# Editing a minibinder against a Crp/Fnr family regulator

The starting design is a 73-residue minibinder that lays its first and third helices against a Crp/Fnr family transcriptional regulator from Gammaproteobacteria. All structures and outcomes here reflect how a prediction model sees the interface, and none is a laboratory measurement.

Target: MQKNKAASNCVKCVLAKQCVPSGMPANKLFRFENIVQTNIPYKMGEALFQQHTETSFLYVVKTGSFKTKMISPHGTEHVHNFFLPGEVIGLDSVGLGMTLNSADALEASLACKIDYPSLRMLRKEFPTLSDFSVKLYSTALASMSRVQNIISLQSASSRLAAFLILYHSRISSSNLQSSSFQLPMTRQDIASHLGLAVETVSRSFSKLIDTGCINKDGRKIQILELKKLEQLANSSAR

Starting binder: SSWYALAKAYFVAGWRIADGLDAGDDVDEVLEEMRRLVFRQIDREPGYTPEAKRRAKREADRILEFVRRRANS

Computed backbone of the complex, before any changes:
């Protein structure tokens, strides 16, 4: 199989404008391509990495999606985050050299694997990579803060509404205007992520459907009344 | 709900460690700063029993010791 070699051309990548080397001169992109293994395939449920494993890699989601999860000192599992195309997995781990969570594919996916020590050396030569690194960390931290705000909402329907709005904004590239999107994770994953019982998530979906805010067909969500959904997400429970 | 606060603390710690090592900062000072950050957040975790807090702190110390050994090797 020779797919990796053909797909290592970051200039032609669908994510080129938003990916790690986007600020590098085009004639220098081969320097980045040399430190990346592109288009590594993962099957649904396949682990990208396990919690508490030595690591020196960052991963960019090329297609599909992943989740991260962590087992607490009490032995309970918590789904921390979902990762979409163009997003980077492992930012919390590479500074430590050890993974803090497990990452699993939610569906058939492709990821690009970046050698972090090599990226550190390359950043010394290309200031735009350092600027991009700050942007990546800052964006990830802001995203974590938004999730914290979601789980502070008292109403389960408000949490689910806010989650759907946030998720939709993440899958909409700056030029995509679709009100429809796929939720590749299970209701149990969503429940864990939002701190709700699975049955509560199910009832909350039913409420959003019954009030005309969304349509749901399997894993496909269509936002029918964005303003109404936003009002639920920003209700007096906050 | 507090899971995200602790996850954020570890995120900041990892970022500070990576940045500090690149800048040539004193490894022991950076690690101690990050230990205090993480321990403070563990102490704030609602719903952690005293035993869970002790386990979480031992885990944090194992991770930071791993970082120290790699930085010195």
């Amino acid at each position: 199989m020779q797919k990796n070699k053909a797909a290592s051309n970051c200039v032609k990548c669908v994510l080129a404008k938003q990916c790690v080397p986007s600020g590098m001169p085009a004639n220098k992109l081969f320097r980045f391509e040399n430190i990346v293994q592109t288009n590594i395939p993962y099957k649904m449920g396949e682990a990208l990495f396990q919690q508490h494993t030595e690591t020196s890699f960052l991963y960019v989601v090329k297609t599909g999606s992943f989740k991260t999860k962590m087992i607490s000192p009490h032995g309970t599992e918590h789904v921390h985050n979902f990762f979409l195309p163009g997003e980077v997995i492992g930012l919390d781990s590479v500074g430590l050299g050890m993974t803090l969570n497990s990452a699993d594919a939610l569906e058939a996916s492709l990821a690009c694997k970046i050698d972090y020590p090599s990226l550190r050396m390359l950043r010394k030569e290309f200031p735009t990579l350092s600027d991009f690194s700050v942007k990546l960390y800052s964006t990830a931290l802001a995203s974590m803060s938004r999730v914290q705000n979601i789980i502070s909402l008292q109403s389960a329907s408000s949490r689910l509404a806010a989650f759907l709005i946030l998720y939709h904004s993440r899958i909409s590239s700056s030029n995509l205007q679709s009100s429809s999107f796929q939720l590749p994770m299970t209701r149990q994953d969503i429940a864990s992520h939002l701190g709700l019982a699975v049955e509560t998530v199910s009832r909350s979906f039913s409420k959003l459907i019954d009030t005309g805010c969304i349509n749901k067909d399997g894993r496909k969500i269509q936002i029918l009344e964005l303003k109404k959904l936003e009002q639920l997400a920003n209700s007096s429970a906050r | 709900s507090s899971w995200y606060a602790l996850a954020k603390a570890y995120f900041v710690a990892g970022w500070r460690i990576a940045d500090g090592l690149d800048a040539g900062d004193d490894v022991d000072e950076v690690l101690e700063e990050m230990r205090r950050l993480v321990f403070r957040q563990i102490d704030r975790e609602p719903g952690y029993t005293p035993e869970a807090k002790r386990r979480a702190k031992r885990e944090a110390d194992r991770i930071l010791e791993f970082v120290r050994r790699r930085a010195n090797s």

On binder helix 1, Y4 sits among target H78, H80 and H193, F11 fills a largely hydrophobic patch around target L91, Y137 and M144, and D22 pairs with target R120 and R123. Helix 3 covers target L96, G97 and M98. Each candidate is made from the best design so far, the incumbent, and compared with it. Edited positions always belong to the binder.

## G47W, A56S, F66M, V67T

Loop residue G47 and helix 3's A56 graze target H74 and P73, while F66 rests on target E54, G97 and M98, and V67 on L96. What does replacing all four do?

It is predicted to destabilize the complex greatly. W47 and S56 find no lasting partner, M66 keeps only target M98, and T67 adds a hydrogen bond to the L96 backbone. Reduced coverage at 66 may contribute.

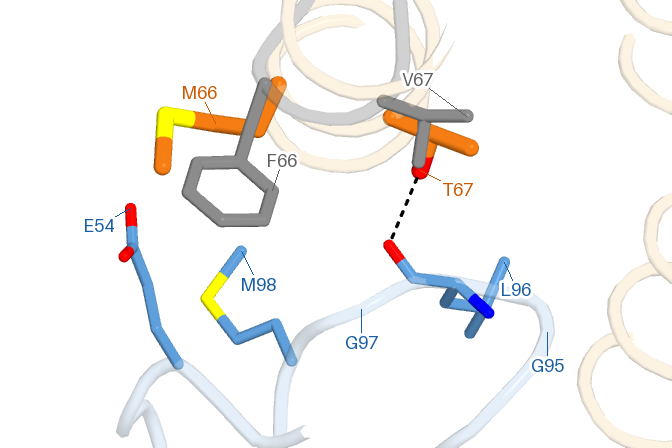
F66M and V67T near target E54, L96 and M98, with old side chains gray, new ones orange and target residues blue. In every panel, a dashed line is a polar contact in that particular model; a bond that most other predictions lack is treated as absent in the text.

## W3F, K8R, F66R, R70V

W3 lies on target S72 and H78, and K8 hydrogen-bonds to target S145 and Q148. F66 covers target E54, G97 and M98, and R70 brushes the first two. How do these edits fare?

Severe destabilization is predicted. The binder has no reliable placement, so there are no new contacts to interpret.

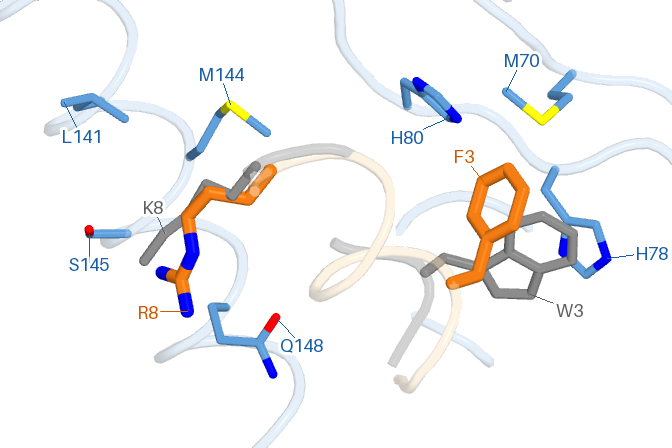
K8R and W3F with target H78, H80, S145 and Q148.

## I17M

I17, on helix 1, only skims target G95 and L96. Does methionine make a difference?

This edit alone is predicted to destabilize the complex sharply, leaving its arrangement uncertain. Such faint contacts do not explain the result, though isoleucine may support the binder's own fold.

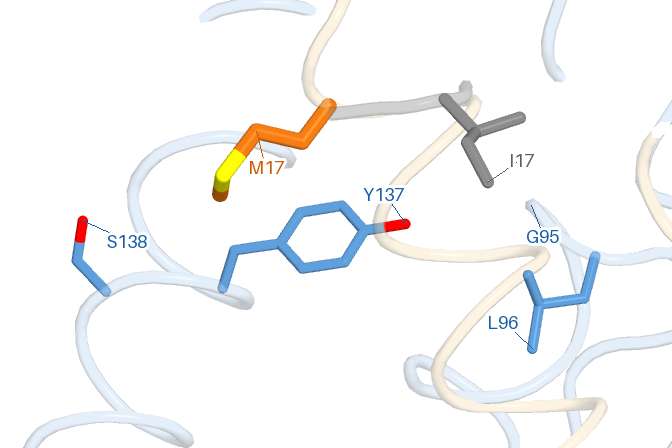
I17M, overlaid on the earlier pose, near target G95 and L96.

## V67A

V67 presses against target L96. What happens with a smaller side chain?

The edit is predicted to stabilize the complex, and V67A enters the incumbent. Alanine still touches target L96, and binder I63 now reaches target L100. Less bulk probably lets helix 3 settle more comfortably.

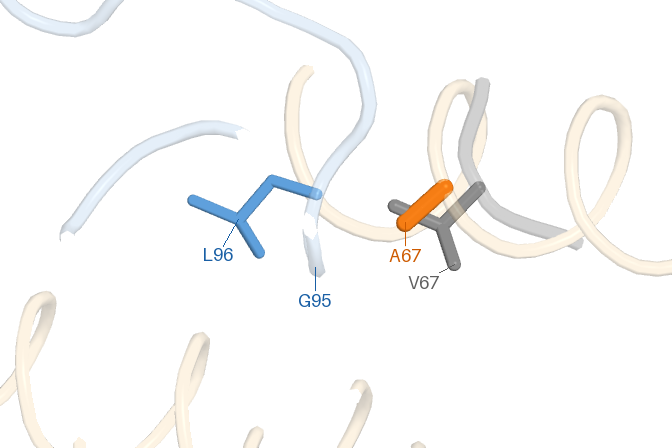
V67A beside target G95 and L96.

## W15F, E59L, I63L, F66Y

W15 contacts target Y137 and S138, and E59 hydrogen-bonds to target H52. I63 lies on target L96 and L100, and F66 on E54, G97 and M98. What comes of exchanging them?

The complex is predicted to be much less stable. Y66 adds a hydrogen bond to target E54, but F15 loses S138, L59 merely leans on H52, and L63 shifts to M98. Binder R70 also loses its backbone bonds to the target. These losses may outweigh the gain.

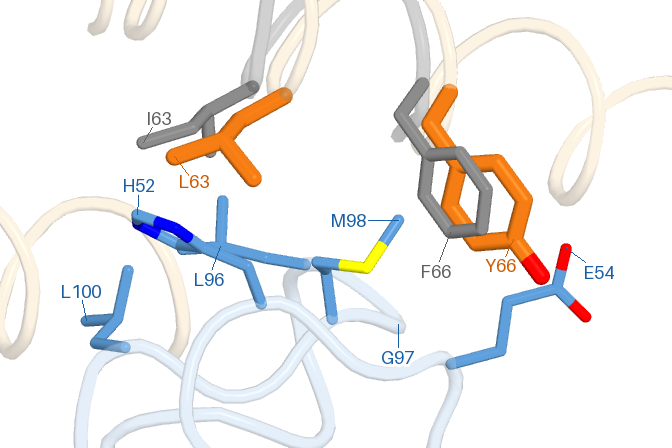
F66Y and I63L with target E54, L96, M98 and L100.

## K8E, D22R, I63E, L64Y

K8 bonds to target S145 and Q148, and D22 to R120 and R123. I63 covers target L96 and L100, and L64 grazes L96. How does the complex respond to new charges and a ring?

The prediction is a large destabilization, without a dependable pose. Plausibly R22 repels the target arginines and E63 suits the leucines poorly, but neither is tested alone.

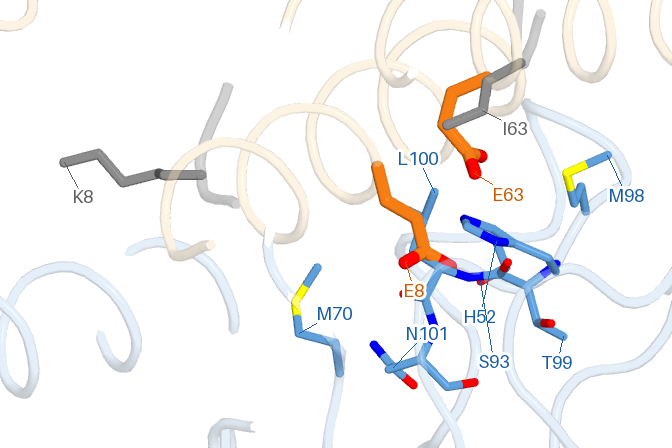
K8E and I63E, overlaid on the earlier pose, with target M70, M98 and L100.

## A5L, W15I, A18W, A56M

A5 skims target Q148, and A18 skims G95, Y116 and Y137. W15 rests on target Y137 and S138, and A56 on P73. What follows from enlarging the alanines and shrinking the tryptophan?

Together the edits are predicted to destabilize the complex heavily. W18 bonds to the target backbone at V94 and G95 and meets Y116 and R120. However, I15 loses target S138, and binder W3 and Y4 shed contacts, suggesting that helix 1 is nudged out of place.

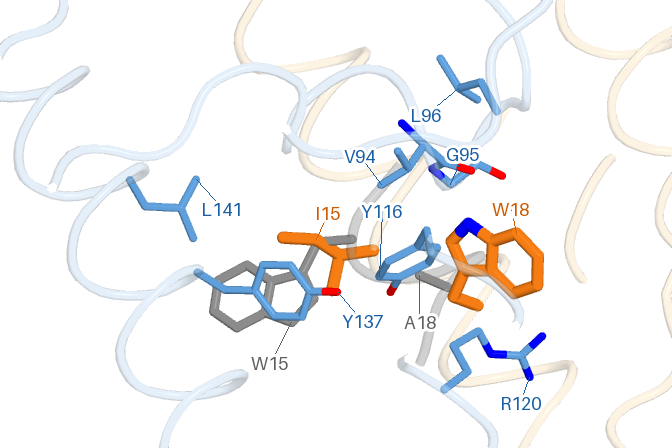
A18W and W15I with target V94, G95, Y116, R120 and Y137.

## A13L, I17A, F66S, R70V

A13 has no steady partner, I17 skims target G95 and L96, and F66 covers E54, G97 and M98. In the incumbent, R70 forms a salt bridge with target E54 and bonds to the T55 and G97 backbone. Where does this combination lead?

It is predicted to destabilize the complex. L13 and A17 meet target L96 and G95, and S66 bonds to the L96 backbone. Neither S66 nor V70 holds target E54, and binder D22 loses target R123, which may be the cost.

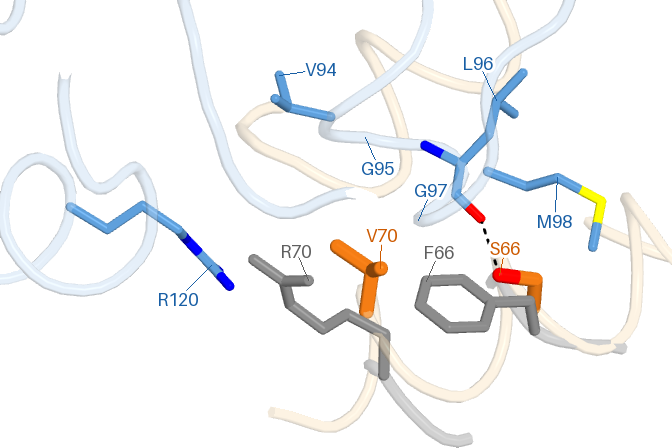
R70V and F66S near target L96, G97 and M98, with the old binder overlaid on the new pose.

## R70K

R70 engages target E54, T55 and G97. Can lysine do the same job?

Predicted stability is essentially unchanged, and the incumbent stays. K70 keeps the salt bridge to target E54 but drops the backbone bonds, so those appear dispensable.

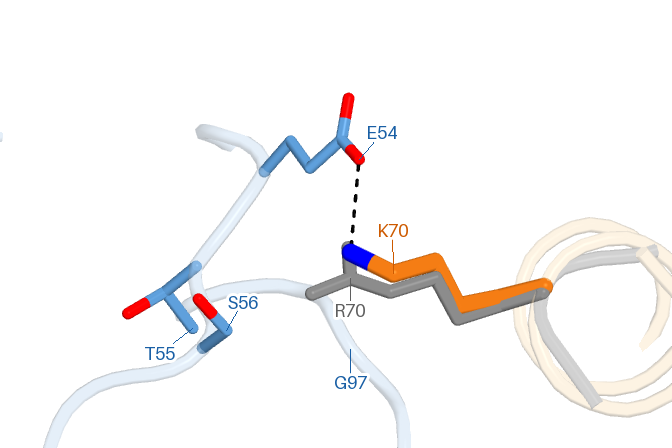
R70K with target E54, T55 and G97.

## A5L, D22M, Y48L, A67I

A5 grazes target Q148, D22 pairs with R120 and R123, loop residue Y48 touches H74, and A67 touches L96. What do aliphatic and methionine replacements bring?

They are predicted to destabilize the complex drastically, and no clear pose emerges. Removing the acid at 22 and restoring bulk at 67 are both plausible causes.

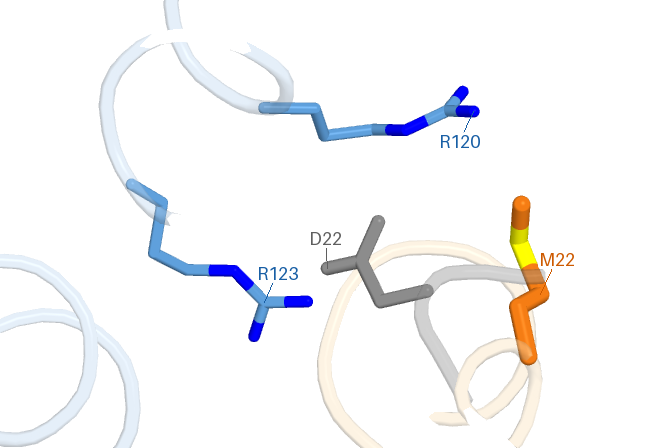
D22M with target R120 and R123.

## Y4R, A5N, Y10M, R70K

Y4 nestles among target H78, H80, V147, Q148, I151 and H193. A5 brushes target Q148, Y10 lies on L100, and R70 pairs with E54. What is the effect of changing these together?

The prediction is a stabilized complex, and all four edits are carried forward. R4 hydrogen-bonds to the target backbone at V79, H80 and H193, and N5 bonds to Q148. M10 and K70 keep target L100 and E54. Since R70K alone was neutral, the gain probably arises on helix 1, though no single edit can be credited.

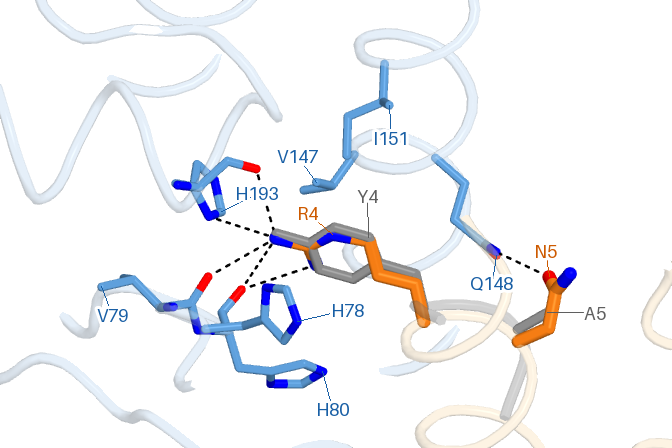
Y4R and A5N with target V79, H80, Q148 and H193.

## A7G, Y48F, R55L, A56G

A7 skims target M70, H80 and M144. Y48, R55 and A56 gather around target P73 and H74, with R55 bonding to the P73 backbone. How does trimming them turn out?

Destabilization is predicted. G7 and F48 lose steady contact, L55 touches target P73 without the bond, and G56 hardly reaches it. The glycines may also loosen their helices.

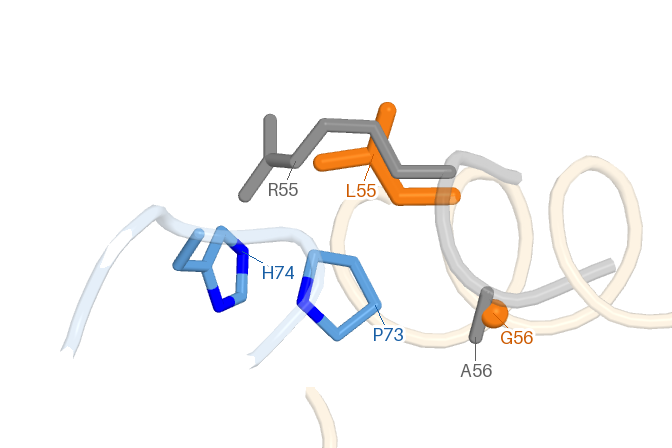
R55L and A56G beside target P73 and H74.

## R4N, F11L, A18L, I63L

R4 bonds to the backbone of target V79, H80 and H193, and F11 fills the patch around Y137 and M144. A18 grazes target G95, Y116 and Y137, and I63 covers L96 and L100. What do an asparagine and three leucines change?

This candidate is predicted to destabilize the complex strongly. L18 meets target G95 and Y116, and L63 trades L96 for M98. N4 loses the backbone bonds and L11 loses target Y137, probably because both are too short.

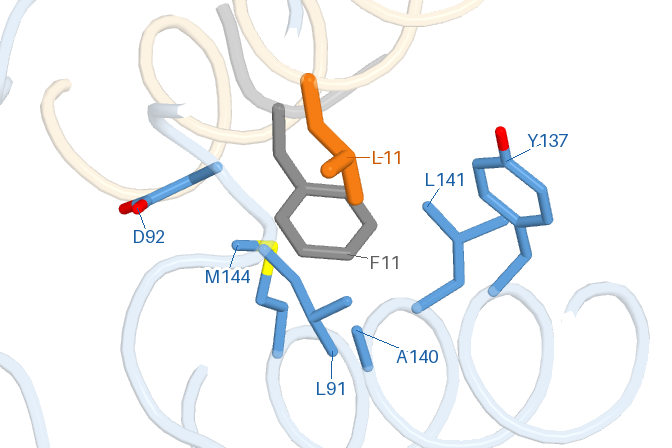
F11L with target L91, Y137, L141 and M144.

## A18D

A18 lightly touches target G95, Y116 and Y137, close to R120 and R123. How does an acid fare here?

On its own, it is predicted to destabilize the complex. Yet D18 bonds to target Y116 and forms salt bridges with both arginines, while binder R4 loses target I151. The contacts do not clearly explain the outcome.

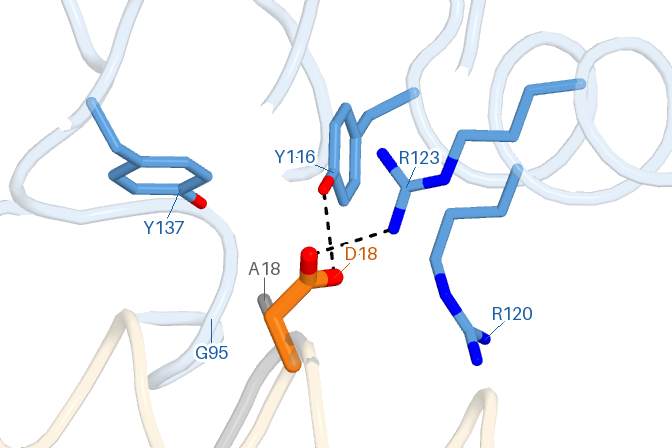
A18D with target Y116, R120 and R123.

## R4F, L6D, A7G, D22K

R4 bonds to the target backbone around H80, L6 rests on target P73, A7 skims M70, H80 and M144, and D22 pairs with R120 and R123. What results from these edits along helix 1?

A major destabilization is predicted, with no trustworthy placement. Phenylalanine cannot make arginine's side-chain hydrogen bonds, and K22 would face like charges, so either could contribute.

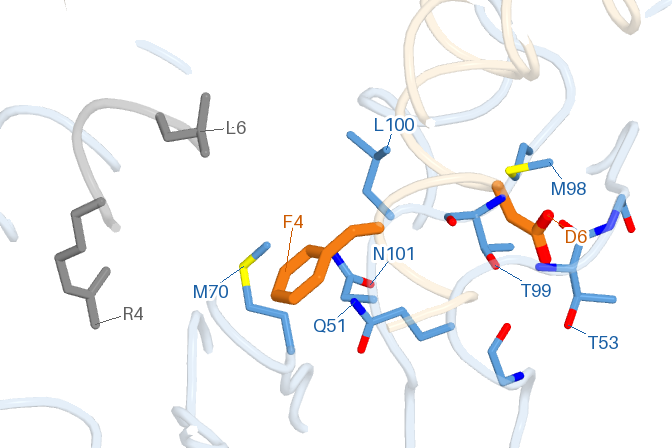
R4F and L6D, overlaid on the earlier pose, with target E54, M70, M98 and L100.

## K8S, V12I, A18D, L37F

K8 lies on target L141 and M144 and bonds to S145 and Q148. V12 grazes target L141, A18 grazes G95, Y116 and Y137, and helix 2's L37 has no steady target contact. What does this set do?

It is predicted to stabilize the complex and becomes the incumbent. D18 bonds to target Y137 as well as Y116 and pairs with both arginines. I12 settles on target L141, S8 makes only faint contact, and F37 stays off the interface. Because A18D alone was unfavorable, the companion edits matter, perhaps by adjusting how helix 1 sits.

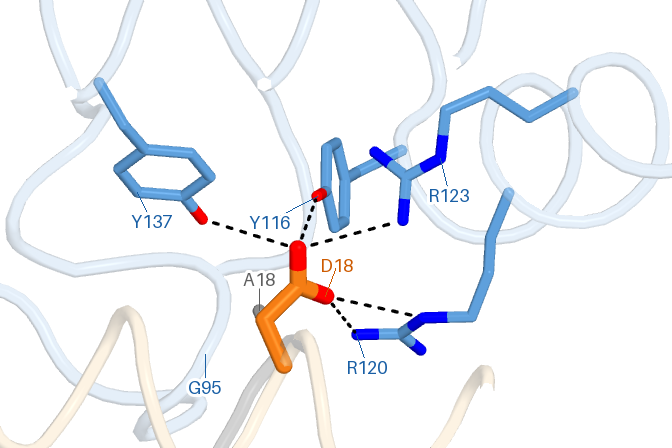
A18D with target Y116, Y137, R120 and R123.

## W3L, R4F, D18M, A67I

W3 lies on target M70, H78 and H80, and R4 bonds to the nearby backbone. D18 engages target Y116, Y137, R120 and R123, and A67 touches L96. What happens when all four are replaced?

The complex is predicted to be far less stable, and its pose is unresolved. Lost polar bonds and crowding at 67 are possible reasons that cannot be separated.

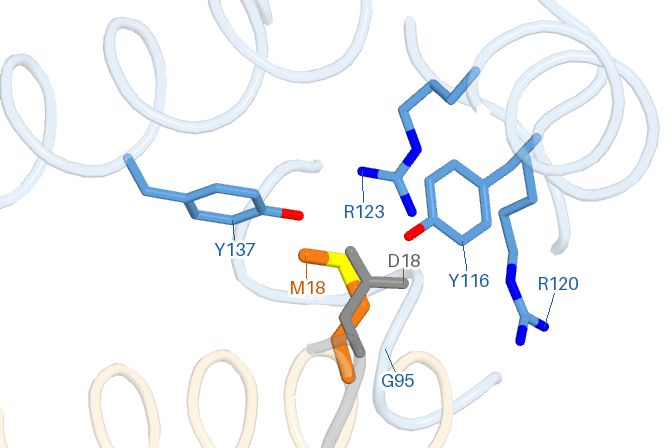
D18M with target Y116, Y137, R120 and R123.

## The resulting design

The best design carries Y4R, A5N, K8S, Y10M, V12I, A18D, L37F, V67A and R70K. It is predicted to form a much more stable complex than the start, with a confidently modelled interface.

Final binder: SSWRNLASAMFIAGWRIDDGLDAGDDVDEVLEEMRRFVFRQIDREPGYTPEAKRRAKREADRILEFARRKANS

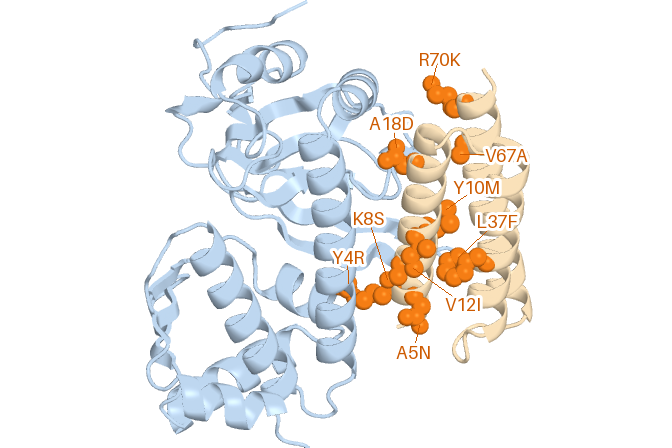
The final complex, with the target pale blue, the binder pale orange and side chains that differ from the start as orange spheres.

## What this target wants

On helix 1, the predictions favor tryptophan at 3 against target M70, H78 and H80, and a long hydrogen-bond donor at 4 for the backbone of V79, H80 and H193. They favor the aromatics F11 and W15 near target Y137, and an acid at 22 facing R120 and R123. A second acid at 18 is favored only in the company of K8S, V12I and L37F.

On helix 3, they favor isoleucine at 63 over target L96 and L100, phenylalanine at 66 over G97 and M98, small alanine at 67, and a positive charge at 70 for target E54.

The predictions argue against methionine at 17 and, less certainly because those edits came in groups, against losing the acid at 22, adding bulk at 67, shrinking the aromatics at 3, 11 and 15, or placing glycine at 7 or 56.